# Reshaping a minibinder against a helix-turn-helix protein

The target was a helix-turn-helix domain-containing protein from the Terrabacteria group. Its binding site was a mostly helical surface, with an adjoining loop, that mixed hydrophobic and polar side chains.

Target sequence: MTQAPSSSEELLQVLNALASPHRLRIIAALAGSRVYVSQLARQLQMNRPLLYMHLQRLEAAGLVTGTLETTRDGSSVKYFELVPFVLSLTPEAITEAMRSPQSEQVETGGAGTGGPQSGGSGEDKS

Starting binder, a helical miniprotein of 64 residues: SKEMLREAFAALFKNYKRGASERDLVSHFRAMREMEGFEEVFEEGLRSKNPEFRRFLRMLRARA

The two are predicted to dock like this:
Amino acid sequence: MTQAPSSSEELLQVLNALASPHRLRIIAALAGSRVYVSQLARQLQMNRPLLYMHLQRLEAAGLVTGTLETTRDGSSVKYFELVPFVLSLTPEAITEAMRSPQSEQVETGGAGTGGPQSGGSGEDKS
Amino acid sequence: SKEMLREAFAALFKNYKRGASERDLVSHFRAMREMEGFEEVFEEGLRSKNPEFRRFLRMLRARA
Repeated sequence: MTQAPSSSEELLQVLNALASPHRLRIIAALAGSRVYVSQLARQLQMNRPLLYMHLQRLEAAGLVTGTLETTRDGSSVKYFELVPFVLSLTPEAITEAMRSPQSEQVETGGAGTGGPQSGGSGEDKS
Repeated sequence: SKEMLREAFAALFKNYKRGASERDLVSHFRAMREMEGFEEVFEEGLRSKNPEFRRFLRMLRARA
């Protein structure tokens, strides 16, 4: 989802990923630079299992990416960073997303990442 | 994964016992419902030997 939204499914995936105060705080914390998971957890005062759950949701929507790094002593650490995105949400953009099931513009005619498995029943129900 | 969900429920219960707001707890719980395996792990939690944990899970279900 680093590409422009091209279908209603892709738009909903991004909107659902952004529809959490926790995930917005994570995005804000990553705005300046990549951040190691340990630092992110401390900065947000969030338990690591809860943080990973939110990071997985953001990564599935293409808004962040995680990188596993091996330290000099052989241990592993993980950091996350934003995938740059711009969302222009207008009535015109929504109308266009609903008209075309897939945009041929940027991700799509081929094997681009499909939207995440949508767990977004909450979006339909909330 | 189911193990991630178990760890997330444990973390959420810890936050509950430390006085986290209901709004904060419910917002995490809603994200957990989106994960594969949620129903199995939730039902497993409802069979926990810890009665406070079971009451906590029922409260989340009722409020979410």

On the target, P49, L50 and M53 formed a hydrophobic patch, with polar H22, N47, H54 and R57 nearby. The binder met this surface mainly through its first two helices.

All structures and effects on binding here were a prediction model's plausible guesses, not measurements. Each variant was compared with the parent sequence, meaning the best design up to that point. Substitutions were always in the binder, and target residues are identified as such.

## M to E at position 4, H to N at position 28

M4, in helix 1, rested against target M53 and Q56. H28, in helix 2, contacted target H22, M46 and L50 and hydrogen-bonded to target H54. Replacing both brought a large predicted loss. The variant had no reliable pose, so neither substitution could be singled out.

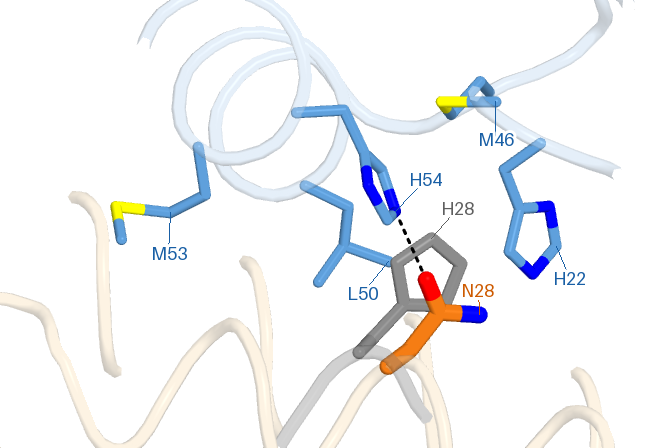
H to N at position 28, with the old side chain gray, the new one orange, and target H22, M46, L50, M53 and H54 blue. Throughout, dashed lines are the polar contacts of just the one model drawn; a bond that most other predictions lack is treated as absent in the text.

## D to S at position 24, E to R at position 43

D24, in helix 2, grazed target H22, while E43, in helix 3, had no consistent target contact. The variant ranked lower. Serine and arginine behaved much like the residues they replaced, leaving the decline unexplained by contacts.

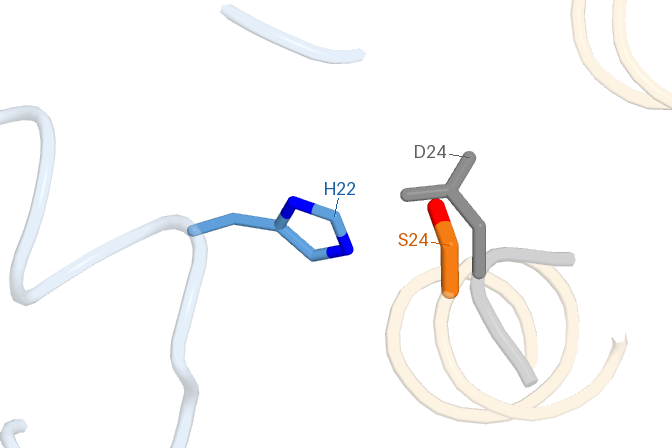
D to S at position 24, beside target H22.

## E to R at position 7, A to G at position 31

E7, in helix 1, lay against target P49, and A31, in helix 2, brushed target R23, M53 and H54. Predicted affinity fell. R7 kept the proline contact, and G31 skimmed target M53 and R57. Flexible glycine may have loosened the helix, although the charge reversal could also have mattered.

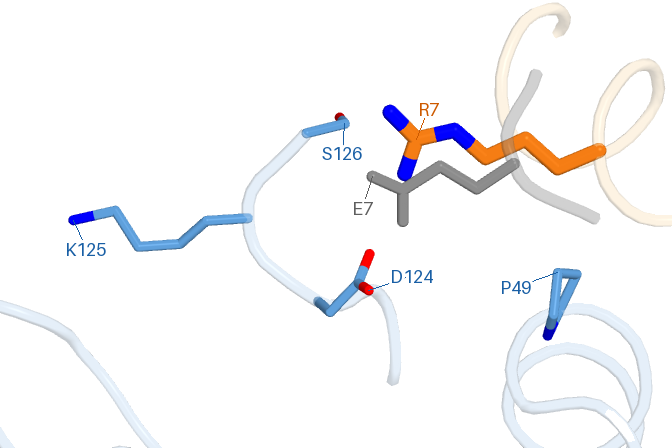
E to R at position 7, with target P49, D124, K125 and S126.

## D to E at position 24, H to T at position 28

D24 only just reached target H22, whereas H28 sat among target H22, M46, L50 and H54. Predicted binding was much weaker, and the binder could not be placed with confidence. Short, branched threonine probably could not reproduce histidine's reach, though its effect was not isolated.

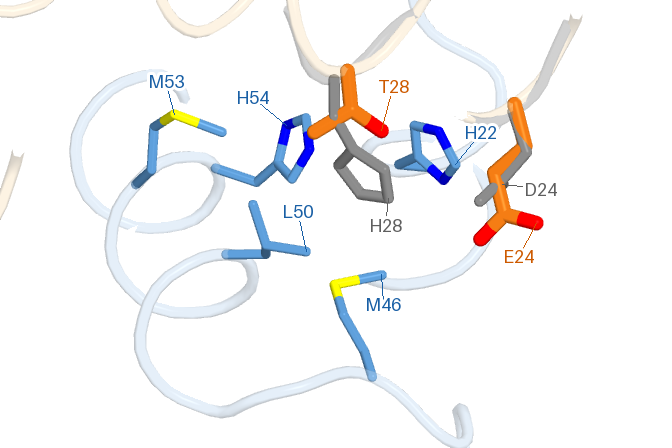
H to T at position 28 and D to E at position 24, overlaid on the parent pose with target H22, M46, L50, M53 and H54.

## E to K at position 7, A to G at position 8

E7 contacted target P49, and its neighbor A8 lightly touched target P49 and L50. The variant ranked far lower. Both new residues kept those contacts, while M4 reached target Y52 and E34 gained a backbone hydrogen bond with target R57. The contacts did not explain the loss; glycine may have destabilized helix 1.

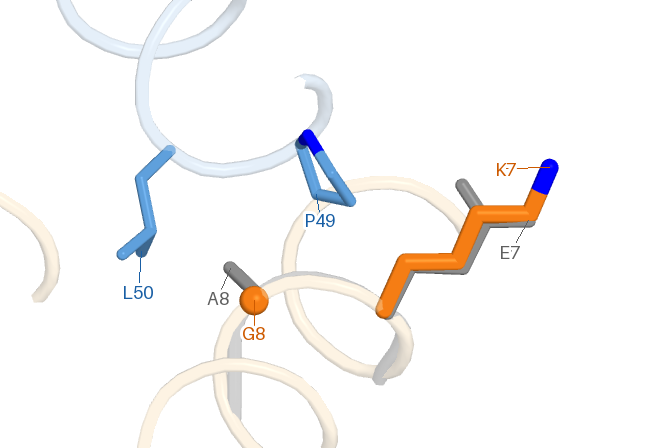
A to G at position 8 and E to K at position 7, with target P49 and L50.

## A to E at position 11, K to R at position 14

In helix 1, A11 nestled against target N47, P49 and L50, and K14 grazed target N47. Predicted affinity fell sharply. E11 kept alanine's partners and hydrogen-bonded to target N47, E34 added packing against target R57, and R14 made no lasting contact. Placing a carboxylate beside hydrophobic residues may have cost more than the hydrogen bond returned.

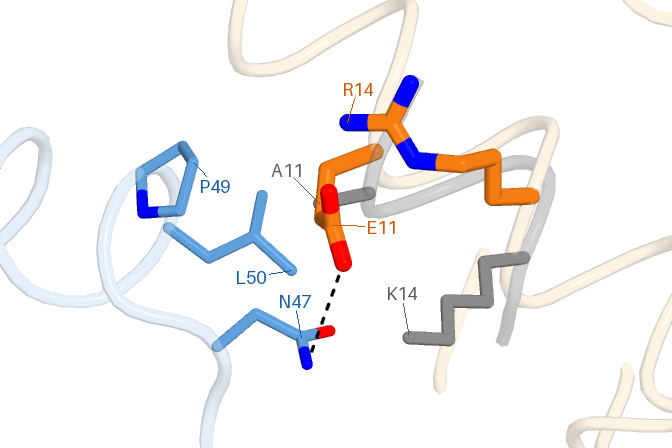
A to E at position 11 and K to R at position 14, with target N47, P49 and L50.

## D to E at position 24, E to L at position 34

D24 brushed target H22, and E34, at the end of helix 2, formed a salt bridge with target R57. The modelled interaction got weaker. E24 remained marginal, while L34 leaned on the arginine without pairing with its charge. Losing the salt bridge was a likely cause.

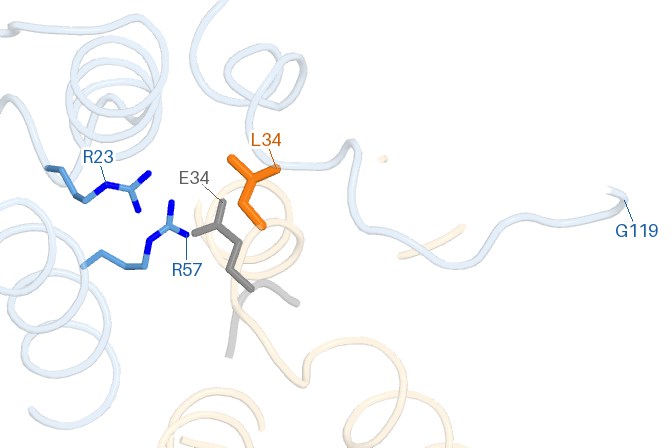
E to L at position 34, with target R23, R57 and G119.

## A to L at position 11, D to L at position 24

A11 fitted against target N47, P49 and L50, while D24 scarcely met target H22. The two leucines produced a large predicted loss and no dependable pose. Leucine may have been too bulky for the space that alanine's methyl group occupied.

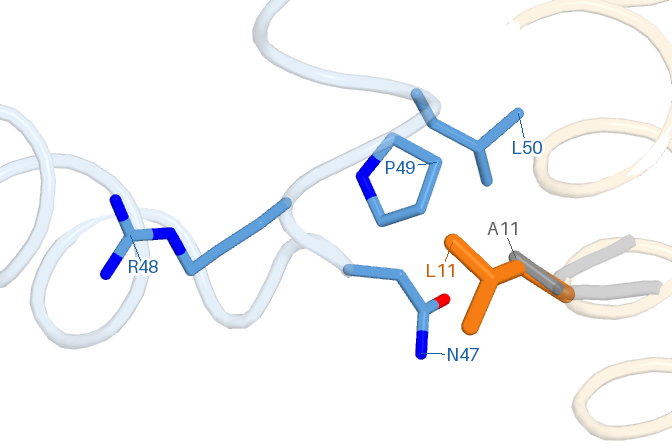
A to L at position 11, overlaid on the parent pose with target N47, R48, P49 and L50.

## A to P at position 10, A to K at position 20

Neither A10, in helix 1, nor A20, in the following loop, consistently touched the target. Predicted affinity rose, and both substitutions entered the parent sequence.

The new residues made no steady contact either. Elsewhere, M4 gained target Y52, and A11 and D24 formed backbone hydrogen bonds with target N47 and H22, respectively. Proline can bend a helix, so an indirect adjustment of the fit was plausible, but neither substitution was tested alone.

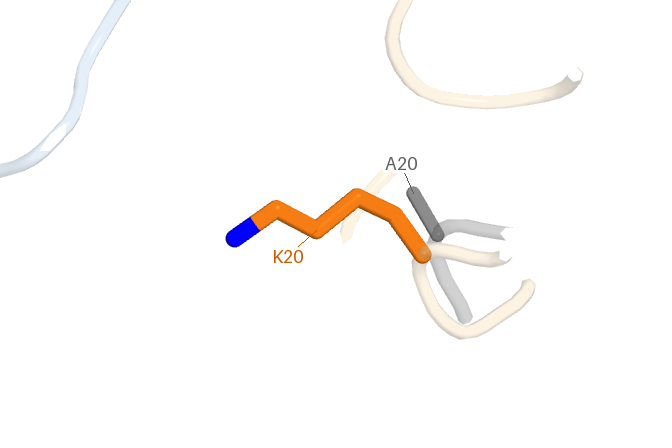
A to K at position 20, with no target residue close enough to draw.

## M to F at position 4, K to L at position 17

M4 now lay across target Y52, M53 and Q56, while K17, in helix 1, had no regular partner. The variant ranked far lower. F4 retained only target Q56, and A11 lost its backbone hydrogen bond to target N47. Either substitution might have shifted how helix 1 sat.

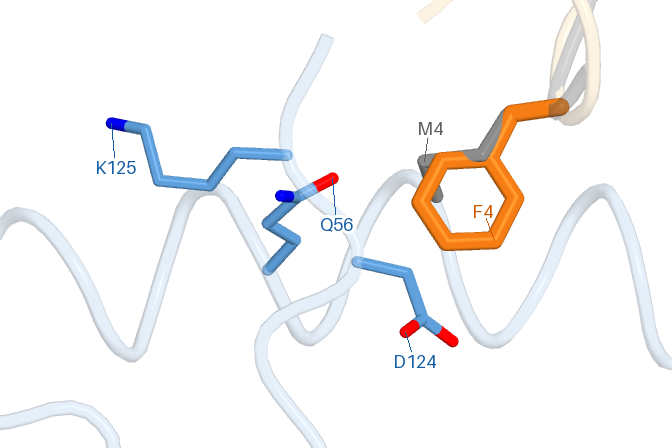
M to F at position 4, with the parent overlaid on the variant's pose beside target Q56, D124 and K125.

## N to S at position 15, H to S at position 28

N15, in helix 1, hydrogen-bonded to target N47. H28 now bonded to both target H22 and H54 while contacting target M46 and L50. Predicted binding was far weaker, with no trustworthy pose. Together with the earlier replacements of H28, this suggested that its ring was hard to spare.

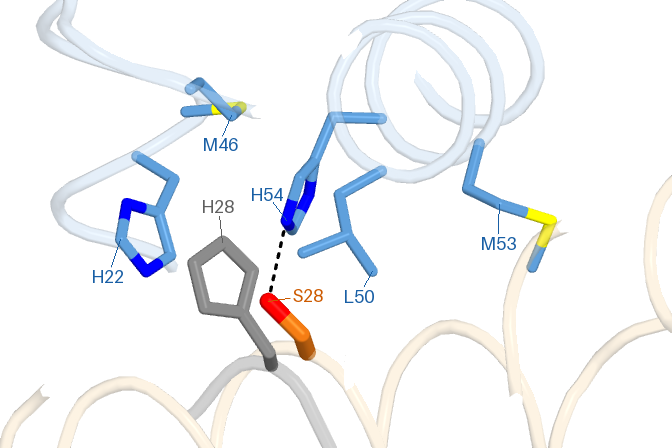
H to S at position 28, with target H22, M46, L50, M53 and H54.

## A to L at position 8, N to S at position 15

A8 only skimmed target P49 and L50, and N15 bonded to target N47. The modelled interaction got stronger, and this variant became the parent sequence.

L8 settled against target P49, L50 and M53, while S15 preserved the hydrogen bond. K20 bonded to the backbone of target Q45, and D24 packed against target H22. In exchange, E7 lost its packing with target P49, A11 its packing with target N47, and S27 its hydrogen bond to target H22.

Fuller coverage of the hydrophobic patch was a likely benefit, though serine may have contributed. Its acceptance here also pointed to H28 removal as the previous variant's problem.

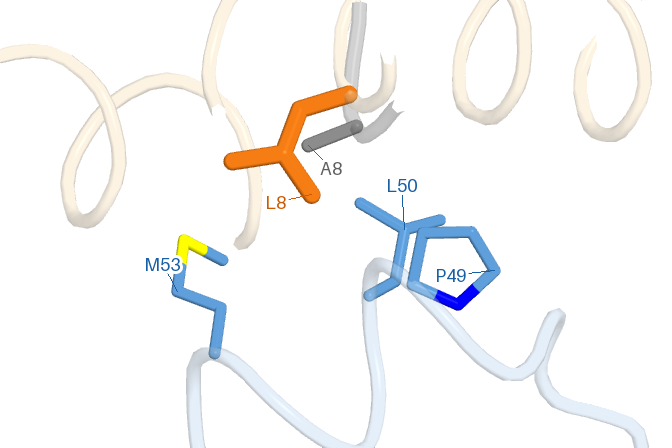
A to L at position 8, with target P49, L50 and M53.

## S to E at position 27, L to V at position 60

S27, in helix 2, rested on target P21, and L60, in helix 4, had no stable target contact. The variant ranked higher, and both substitutions were carried forward. E27 kept the same partner and V60 gained none, so the contacts offered no clear explanation.

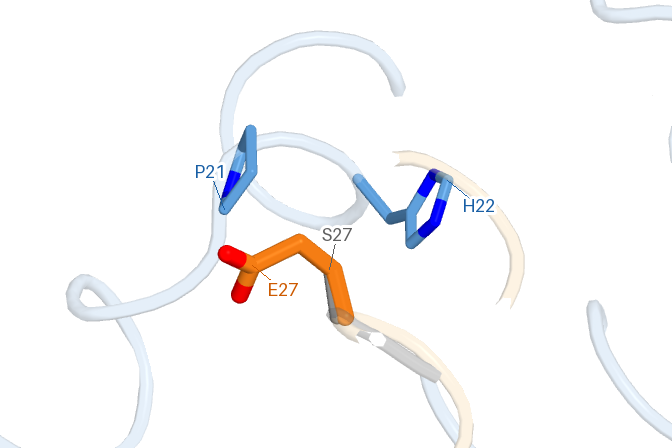
S to E at position 27, with target P21 and H22.

## H to Q at position 28, M to H at position 32

H28 linked target H22 and H54 through hydrogen bonds, and M32, one turn along helix 2, touched target M53. Predicted affinity dropped steeply, leaving the pose uncertain. Glutamine can form hydrogen bonds but lacks a flat ring, and histidine is more polar than methionine, so both changes may have disrupted packing.

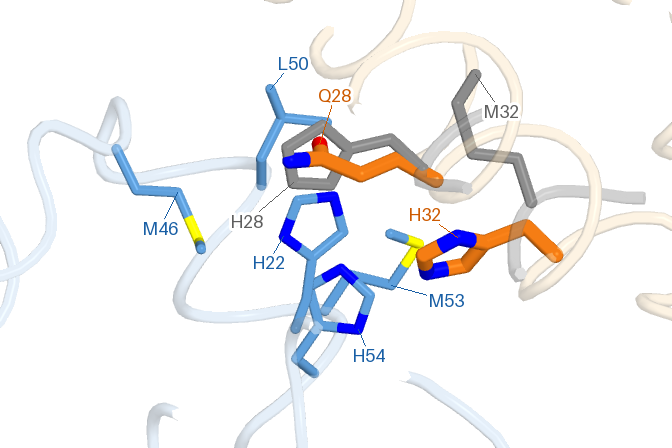
H to Q at position 28 and M to H at position 32, overlaid on the parent pose with target H22, M46, L50, M53 and H54.

## A to L at position 11, H to Y at position 28

A11 sat against target P49 and L50, with a backbone bond to target N47. H28 held its place among target H22, M46, L50 and H54. A large predicted loss followed, without a convincing pose. Both replacements were larger, and either could have crowded the interface.

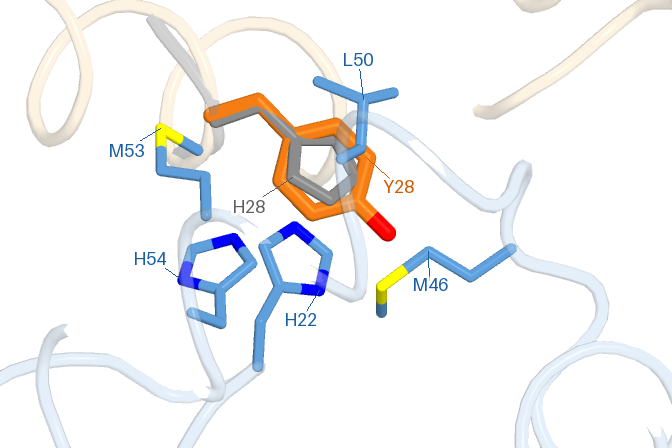
H to Y at position 28, overlaid on the parent pose with target H22, M46, L50, M53 and H54.

## K to L at position 14, D to N at position 24

K14 grazed target N47, while D24 met target H22 through packing and a backbone hydrogen bond. Predicted binding was essentially unchanged, and the parent sequence was kept. L14 and N24 reproduced those contacts, suggesting that neither charge was essential.

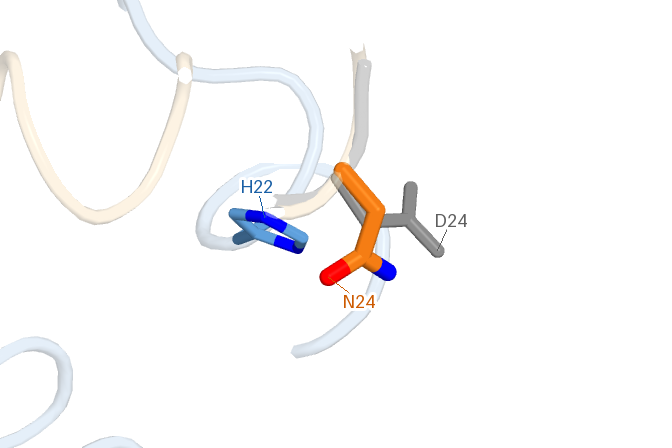
D to N at position 24, beside target H22.

## A to G at position 11, K to M at position 14

A11 contacted target P49 and L50 and bonded to target N47, which K14 only brushed. The modelled interaction got much weaker, and no reliable pose emerged. Since position 14 had just tolerated leucine, glycine was the likelier cause: it removed a packing methyl group and tends to destabilize helices.

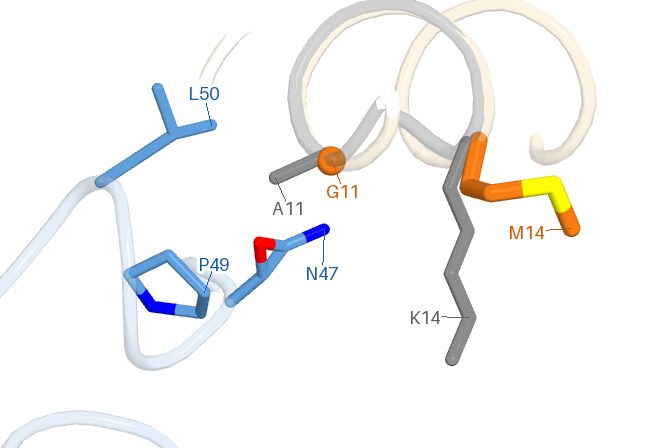
A to G at position 11 and K to M at position 14, overlaid on the parent pose with target N47, P49 and L50.

## M to F at position 4, K to A at position 20

M4 covered target Y52, M53 and Q56, while K20 touched target Q45 and bonded to its backbone. The variant ranked about level and was not adopted.

F4 lay against target P49, Y52 and M53, and A20 lost the loop contact. The effects may have cancelled, or both may have been small. The earlier loss with phenylalanine therefore seemed to depend on the surrounding sequence.

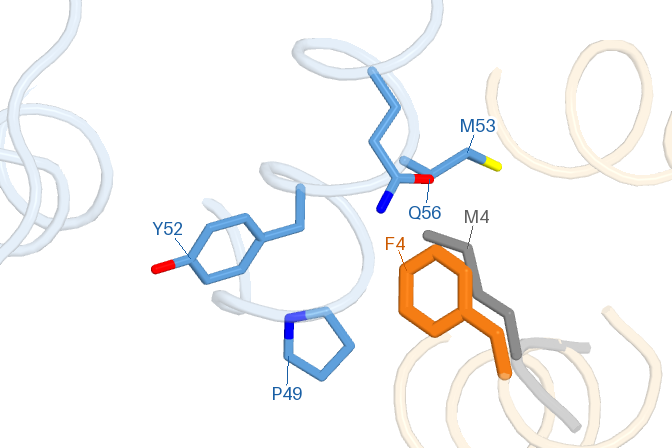
M to F at position 4, with target P49, Y52, M53 and Q56.

## K to R at position 20, A to F at position 31

K20 engaged target Q45, and A31 now rested against target M53. Predicted affinity fell heavily, and the binder's placement became uncertain. Arginine preserved lysine's charge, so crowding by the much larger phenylalanine seemed the more probable cause.

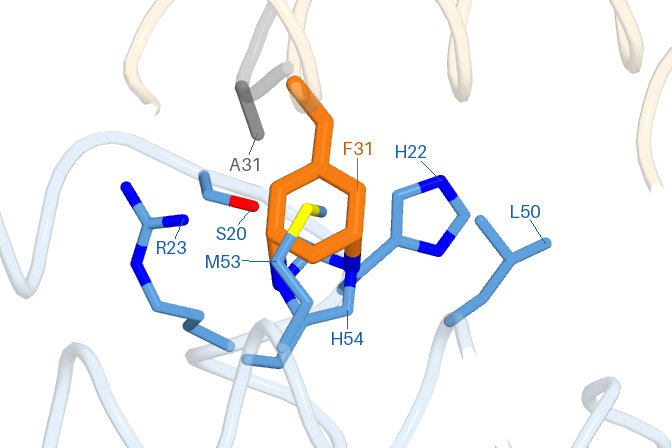
A to F at position 31, with target S20, H22, R23, L50, M53 and H54.

## The resulting design

The best design overall was the variant that introduced E27 and V60, having inherited L8, P10, S15 and K20. It ranked far higher than the starting binder, and its interface was predicted with confidence.

Final sequence: SKEMLRELFPALFKSYKRGKSERDLVEHFRAMREMEGFEEVFEEGLRSKNPEFRRFLRMVRARA

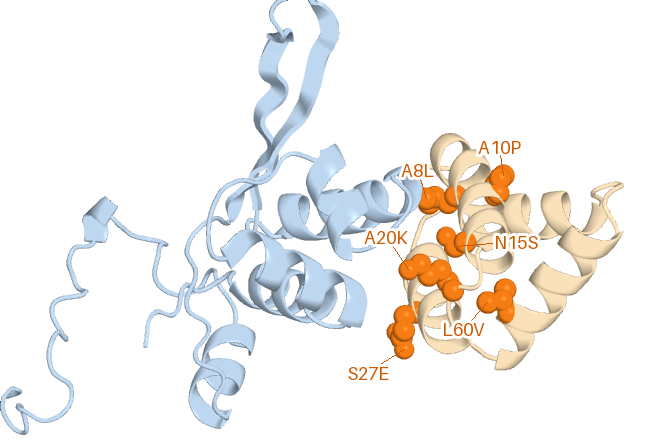
The final complex, with the target pale blue, the binder pale orange, and side chains that differ from the start as orange spheres.

## What this target wants from a binder

The predictions favored hydrophobic coverage of target P49, L50 and M53. Leucine at binder position 8 spanned that patch, supported by L12 against target L50 and by M4, M32 and M35 against target M53. Position 4 suited a large hydrophobic residue, with methionine more dependable than phenylalanine.

They also favored histidine at position 28, where it combined ring packing with hydrogen bonds to target H22 and H54. Every variant replacing it showed a large predicted loss, although each carried a second substitution. Alanine was preferred at positions 11 and 31, apparently because it supplied contact where there was little room.

Around the edge, the favored arrangement was polar: glutamate at position 34 to pair with target R57, serine or asparagine at position 15 for target N47, and aspartate or asparagine at position 24 beside target H22. K20 and E27 reached target Q45 and P21, though their individual value remained uncertain.

The predictions argued against replacing H28, adding bulk at positions 11 or 31, placing a negative charge at position 11, or giving up the salt bridge. Glycine in the contacting helices and positive residues at position 7 also accompanied predicted losses, though their effects were not separated.